# Reshaping an antibody against an RNHCP domain-containing protein

The target, an RNHCP domain-containing protein from Syntrophomonadaceae: MLKPEGVKLSIQCPACKRSSEEYSWTMKTAAMFSIGEDTCPGVLQVMLATLDGEGEYFDGYRMVCPRCHNGVNFDEIQLPAEEEIRAYAEAAGEEYRNLWL

The starting antibody Fv, numbered sequentially along each chain: VH: EVQLQESGPSLVKPSQTLSLTCSVTGDSITSDQWSWIRKFPGNKLEYMGYISYSGSTNYHPSLKSRISITRDTSKNQYYLQLNSVTTEDTATYYCARGDLDYWGQGTSVTVSS VL: DIVLTQSPATLSVTPGDSVSLSCRASQSVKMLLHWYQQKSHESPRLLIKYASSSESGIPSRFSGSGSGTDFTLSINSVETEDFGMYFCQQDLDGLDTFGGGTKLEIK

Structure prediction before any mutation:
């Protein structure tokens, strides 16, 4: 089961100002940008890397808003609180945290 | 709760323009993408096109010469105009939010002499 | 010009049967394939997004699978309320297209 159950993490789109759950951002983004098997990291993984001081591995990461369909650079989003991200990551589990699509 | 409601004539004569209104409550039309879909007799669905949050439009290729989707942000409404209709445009017309997660109730339009 | 072909066109079953509905795309739509249910005199209802993600409030007997060109909607133990039309829809290229639908009806 891929989608994290019972937990949500919301990300606000800087263009349309609507919030969507991280899963929806990951699914839409991967559908638009993955060029093959396991070539697009999930949004949670990029957030965790940024919190851990390793965000440079994902420099230039672009996302697609699931509501307005606008492309958004990762550095334009307002990150949720670190505590929220880490609690979500723990609840989502290791397989999801390391998701590449 | 987001609600969409179609309105307009139920009968249009061939060669005339079909004009429909979608009234949106519970959401702002400038914050999402908004679509028109129709269902023909025989249960076939056709995605007609959309207006984006920025006001840009995209239309099904078969309709490009006859369709216009516009909006009035002050009324929170968006509109369908379909020119030069024929009996083949007889359908139930729906408005829907961009992810097609909220639909109007649909309005039946018959094109007949 | 992505064409979605649904099969079968009609599926006649007894409540309690388990069924699979097929949707085949003329070219890859990756994971951007969604499933809708439409009962008589109702508007379409979104069931599944992104091939396999169930929407809130959808009974667990509905599940979706597939990627690329071949997709399946499965209904385990069909209930009387499930009869109606089922449509697949893709939105990869910015203009959505629908499949021709599968009618699920009582045997």
């Amino acid at each position: 089961m891929l989608k994290p159950e019972g937990v949500k993490l919301s990300i606000q789109c800087p263009a349309c100002k609507r919030s969507s759950e991280e899963y929806s951002w990951t699914m839409k983004t991967a559908a638009m940008f993955s060029i093959g098997e396991d070539t697009c990291p999930g949004v949670l993984q990029v957030m965790l890397a940024t919190l851990d001081g390793e965000g440079e591995y994902f420099d230039g990461y672009r996302m697609v808003c699931p509501r307005c369909h606008n492309g958004v650079n990762f550095d334009e989003i307002q990150l949720p609180a670190e505590e929220e991200i880490r609690a979500y990551a723990e609840a989502a589990g290791e397989e999801y945290r390391n998701l590449w699509l | 709760e987001v609600q969409l409601q179609e309105s307009g004539p139920s009968l249009v004569k061939p060669s005339q323009t079909l004009s429909l209104t979608c009234s949106v409550t519970g959401d702002s039309i400038t914050s999402d993408q908004w679509s028109w879909i129709r269902k023909f007799p025989g249960n076939k669905l056709e995605y007609m096109g959309y207006i984006s949050y920025s006001g840009s439009t995209n239309y099904h290729p078969s309709l490009k010469s006859r369709i216009s989707i516009t909006r009035d942000t002050s009324k929170n409404q968006y509109y369908l105009q379909l020119n030069s209709v024929t009996t083949e445009d007889t359908a139930t017309y729906y408005c829907a939010r961009g992810d097609l997660d909220y639909w109007g109730q649909g309005t039946s339009v018959t094109v007949s002499s | 010009d992505i064409v979605l072909t649904q099969s079968p066109a009609t599926l006649s079953v007894t409540p309690g049967d388990s069924v699979s509905l097929s949707c085949r795309a003329s070219q890859s739509v990756k994971m951007l394939l969604h499933w809708y249910q439409q009962k008589s005199h109702e508007s379409p209802r979104l069931l599944i997004k992104y091939a396999s993600s169930s929407e809130s409030g959808i009974p667990s007997r509905f599940s979706g699978s597939g990627s690329g060109t071949d997709f399946t909607l499965s209904i385990n133990s069909v209930e009387t309320e499930d009869f109606g039309m089922y449509f697949c829809q893709q939105d990869l290229d910015g203009l959505d297209t629908f499949g021709g639908g599968t009618k699920l009806e009582i045997k």

The heavy chain faced target strands and loops bearing Arg18, Arg67 and His69. The light chain lay against the target's helical stretch from Tyr23 to Met32. All structures and binding effects here are computed estimates that would need experimental confirmation. Each variant was built on and compared with the template, the best design so far.

## Methionine in place of heavy Asp32

Asp32, in CDR-H1, formed a salt bridge with target Arg67. With methionine, the predicted binding outlook was negative. The variant could not be placed reliably, perhaps because a neutral side chain cannot pair with arginine's charge.

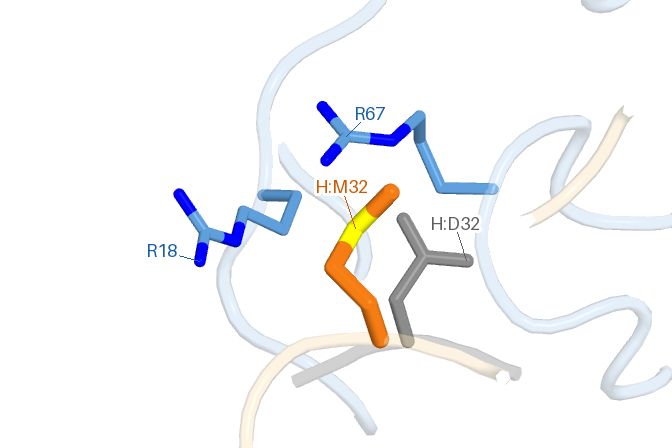
Methionine at heavy 32, laid onto the template's pose near target Arg18 and Arg67, with the old side chain gray, the new orange and the target blue. Here and below, any dashes link polar atoms that lie close in one sampled model; the text counts only contacts that most of the models share.

## Glutamine in place of heavy Arg97

Arg97, in CDR-H3, sat near the similarly charged target Arg67. Glutamine's computed effect on binding was roughly nil. It only grazed target Arg18 and Arg67, while heavy Asp101 gained a salt bridge to Arg67. Relieving the apparent repulsion did little, and arginine stayed.

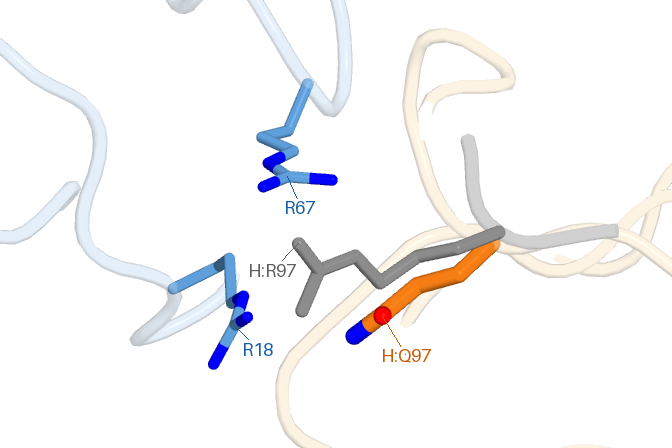
Glutamine at heavy 97 near target Arg18 and Arg67, with the old binder laid onto the new pose.

## Phenylalanines in place of light Met31 and Asp96

Neither Met31 in CDR-L1 nor Asp96 in CDR-L3 had a steady target contact. With both substitutions, predicted affinity rose, and the variant became the template. Phe31 rested on target Met27, Ala30 and Ala31, and Phe96 on His69. The rings probably covered available surface, though their separate shares were unknown.

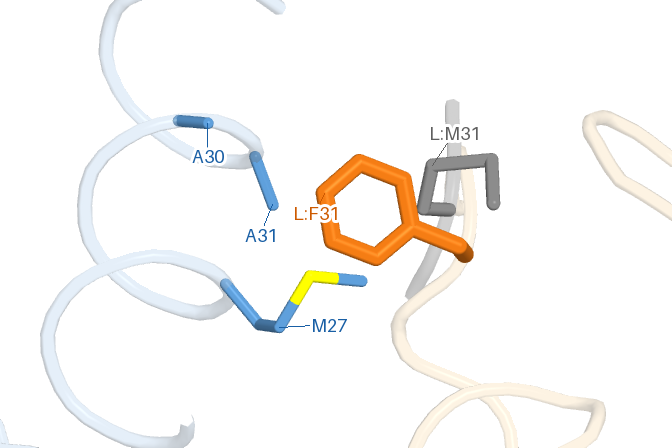
Phenylalanine at light 31 beside target Met27, Ala30 and Ala31.

## Leucine in place of light Phe96

Phe96 lay against target His69. The predicted outcome for leucine was a loss of affinity, and no dependable pose emerged. Hydrophobicity alone seemed insufficient: a flat ring may suit histidine better than a branched chain does.

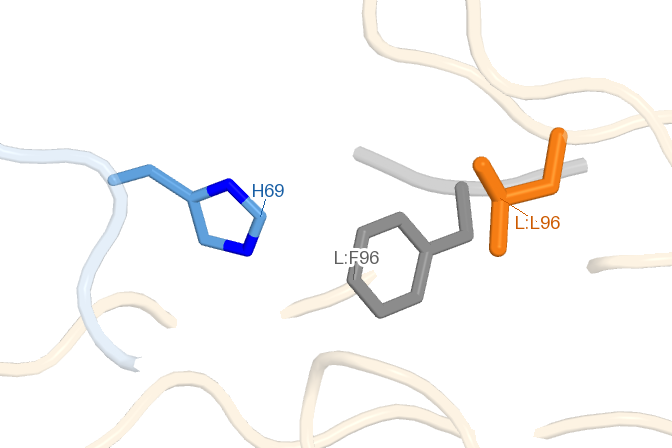
Leucine at light 96 near target His69.

## Valine in place of heavy Ser31

Ser31, in CDR-H1, only brushed target Cys16 and Arg18. Valine's modelled effect on binding was strongly positive, and it was carried forward. It nestled against target Lys17 and Arg18, probably exploiting their hydrocarbon stems. Neighboring heavy Asp32 also gained a backbone-to-backbone hydrogen bond with target Cys16.

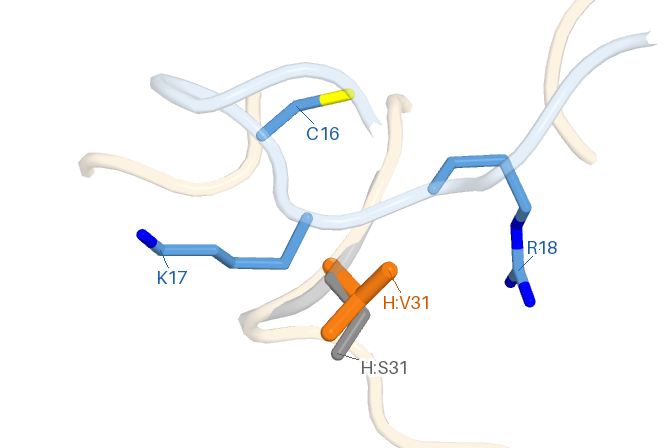
Valine at heavy 31 beside target Cys16, Lys17 and Arg18.

## Tyrosine in place of light Ser53

Ser53, in CDR-L2, touched and hydrogen-bonded to target Tyr23. Engineered into the template, tyrosine loosened predicted binding. It reached target Met1, Lys3, Tyr23 and Met27, with its hydrogen bond now going to Met1's backbone. Wider contact with a possibly mobile chain end may have been a poor trade.

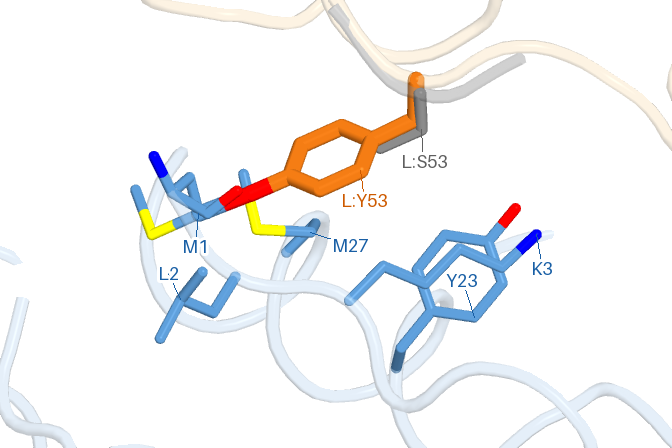
Tyrosine at light 53 among target Met1, Leu2, Lys3, Tyr23 and Met27.

## Glutamate in place of heavy Gly98

Gly98, in CDR-H3, made only glancing contact with target Arg67. With glutamate, the computed outlook was negative. It leaned on Arg67 and hydrogen-bonded to target His69, so the contacts did not explain the loss. The loop may need glycine's flexibility.

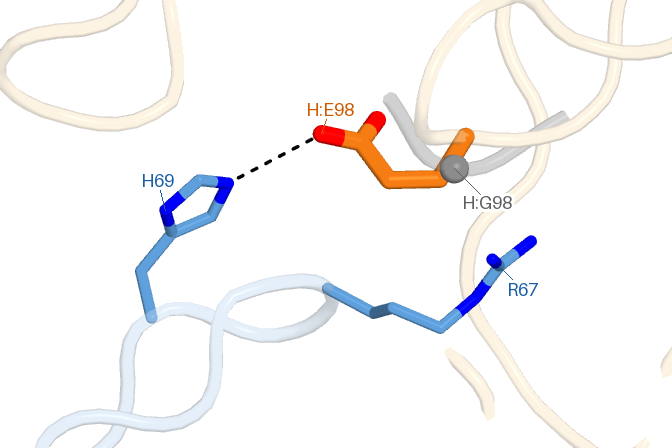
Glutamate at heavy 98 beside target Arg67 and His69.

## Histidine in place of light Tyr50

Tyr50, in CDR-L2, covered target Ser24 and Met27. Histidine's predicted effect on binding was unfavorable. It touched both and Tyr23, but light Ser53 stopped resting on Tyr23. A smaller, more polar ring may have fitted this helix less well.

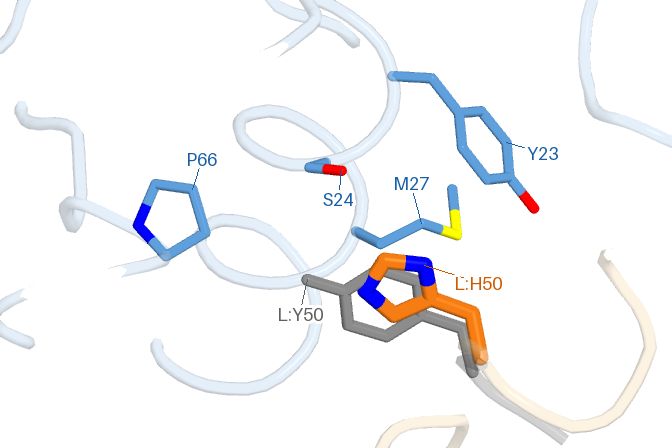
Histidine at light 50 near target Tyr23, Ser24, Met27 and Pro66.

## Asparagine in place of heavy Asp27

Asp27, in CDR-H1, made a salt bridge with target Arg18. With asparagine, predicted affinity fell sharply. A hydrogen bond to Arg18 remained, but heavy Val31 lost target Lys17, and heavy Asp32 lost its Cys16 bond and Arg67 salt bridge. Since asparagine nearly matches aspartate in shape, the charge probably anchored the loop.

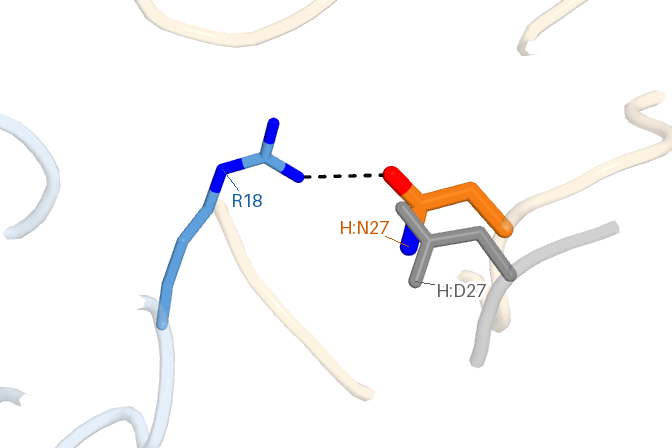
Asparagine at heavy 27 beside target Arg18.

## Lysine in place of heavy Arg97, arginine in place of light Lys30

Arg97 sat near target Arg18 and Arg67. Lys30, in CDR-L1, touched target Ala31 and hydrogen-bonded to the backbones of Ala31 and Ser34. The pair's predicted outcome was a large loss of affinity.

Lys97 remained near the same positive charges, while Arg30 bonded to target Ser34 and Leu101 but left Ala31. Heavy Val31 and Asp32 also lost contacts. Preserving charge apparently did not preserve fit, though neither substitution could be blamed alone.

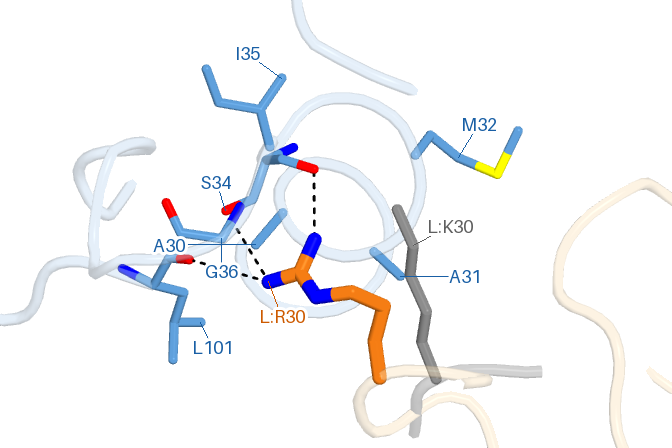
Arginine at light 30 near target Ala30, Ala31, Met32, Ser34, Ile35, Gly36 and Leu101.

## Leucine in place of heavy Asp32

Asp32 now formed salt bridges with target Arg18 and Arg67, alongside its backbone bond to Cys16. Leucine's computed effect on binding was strongly negative, and the pose became uncertain. As with methionine, the likely cost was leaving the arginines without this acidic partner.

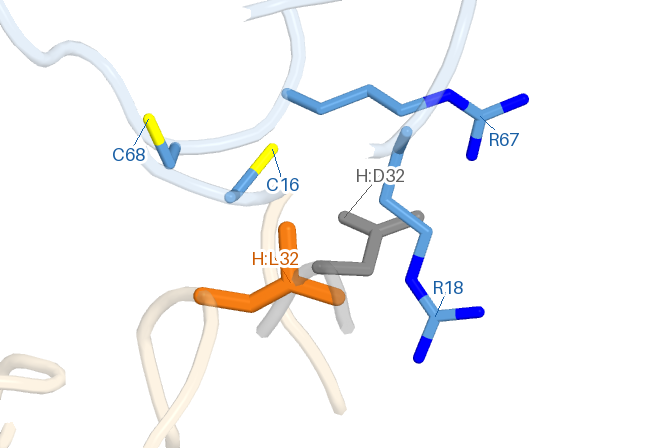
Leucine at heavy 32 near target Cys16, Arg18, Arg67 and Cys68.

## Tyrosine in place of light Leu32

Leu32, in CDR-L1, fitted against target Lys28 and Ala31. Introduced into the template, tyrosine greatly loosened predicted binding. No trustworthy pose resulted, possibly because the ring was too bulky so near the helix.

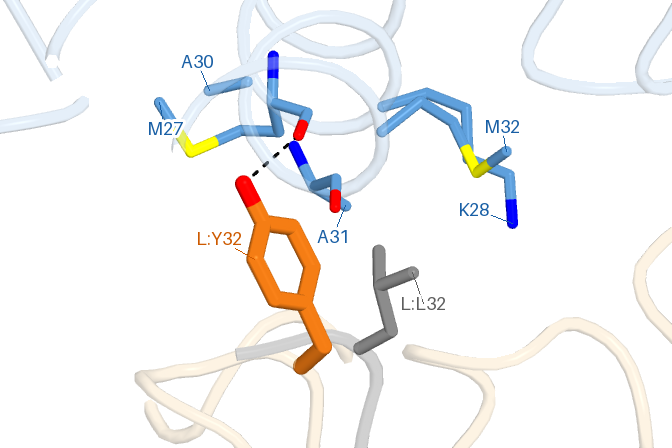
Tyrosine at light 32 near target Met27, Lys28, Ala30, Ala31 and Met32.

## Threonine in place of light Gly94

Gly94, in CDR-L3, scarcely met target His69. With threonine, the predicted binding outlook was positive, and this became the template. Thr94 settled against His69, plausibly filling a gap, although light Asp91 lost a salt bridge to target Lys28.

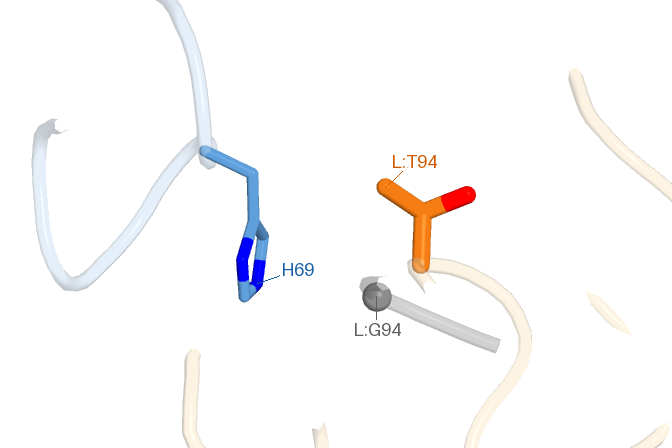
Threonine at light 94 beside target His69.

## Arginine, aspartate and glycine in place of heavy Gln33, Ser54 and Asn58

Gln33, in CDR-H1, skimmed target Arg67, Cys68 and His69. Ser54 and Asn58, in CDR-H2, had no steady target contact. Their joint computed effect on binding was favorable, and all three substitutions were kept.

Arg33 lay against His69, Asp54 and Gly58 stayed clear of the target, and light Ser53 lost its hydrogen bond to target Tyr23. Closer contact with His69 may have helped, but no variant isolated it.

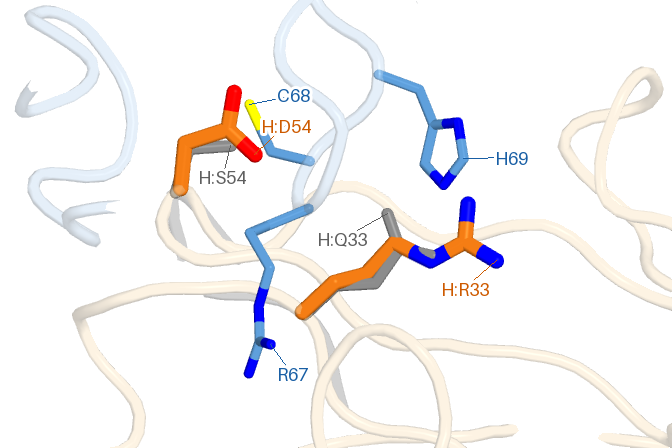
Arginine at heavy 33 and aspartate at heavy 54, with target Arg67, Cys68 and His69.

## Isoleucine in place of light Leu92

Leu92, in CDR-L3, lightly touched target Lys28, Ala31 and Met32. With isoleucine, predicted affinity stayed about where it was, and leucine was retained. Ile92 grazed only Lys28 and Met32; such loose contact probably made branching unimportant.

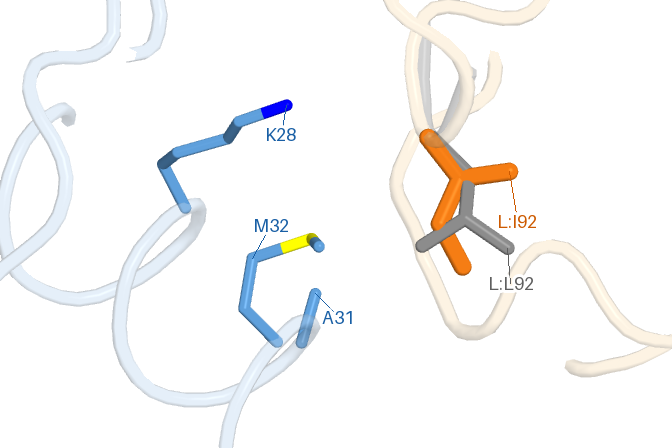
Isoleucine at light 92 near target Lys28, Ala31 and Met32.

## Aspartate in place of light Tyr50

Tyr50 now spanned target Tyr23, Ser24 and Met27. The predicted outcome for aspartate was a loss of affinity. Asp50 kept only Met27, and although nearby residues gained contacts, light Lys30 lost its bond to target Ala31's backbone. Together with histidine, this suggested a preference for tyrosine's broad ring.

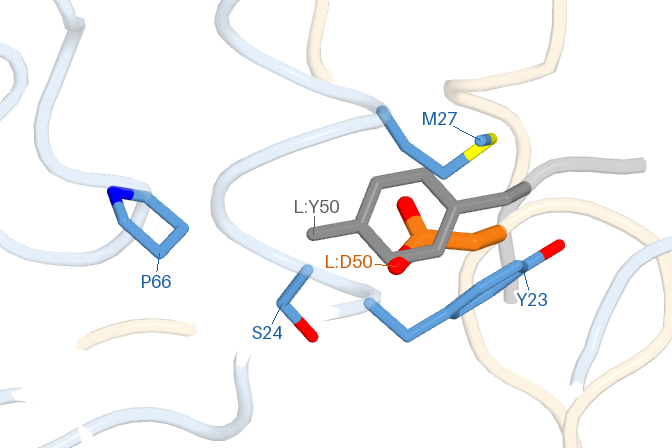
Aspartate at light 50 near target Tyr23, Ser24, Met27 and Pro66.

## What the target wants

The best design carried heavy Val31, Arg33, Asp54 and Gly58 with light Phe31, Thr94 and Phe96. It was predicted to bind far better than the start, with a confidently modelled interface.

Its sequence: VH: EVQLQESGPSLVKPSQTLSLTCSVTGDSITVDRWSWIRKFPGNKLEYMGYISYDGSTGYHPSLKSRISITRDTSKNQYYLQLNSVTTEDTATYYCARGDLDYWGQGTSVTVSS VL: DIVLTQSPATLSVTPGDSVSLSCRASQSVKFLLHWYQQKSHESPRLLIKYASSSESGIPSRFSGSGSGTDFTLSINSVETEDFGMYFCQQDLDTLFTFGGGTKLEIK

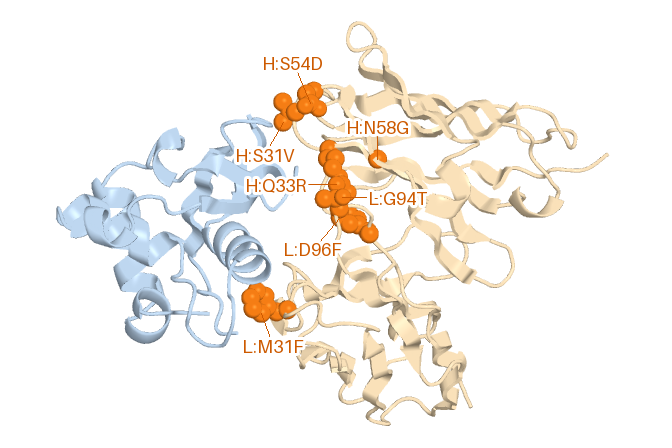
The final complex, with the target pale blue, the binder pale orange and side chains that differ from the start as orange spheres.

The predictions favor acids facing target Arg18 and Arg67, especially heavy Asp27 and Asp32, with heavy Asp99 and Asp101 also pairing with Arg67. A compact hydrophobe at heavy 31 suits the stems of target Lys17 and Arg18. Target His69 favors close company: an aromatic ring at light 96 and threonine at light 94, joined in the best design by heavy Arg33. Along the target helix, the favored arrangement has light Phe31, Leu32 and Tyr50 covering the surface while light Lys30 bonds to the backbone.

The predictions argue against neutralizing heavy 27 or 32, putting glutamate at heavy 98, placing bulky rings at light 32 or 53, and making light 50 smaller and more polar.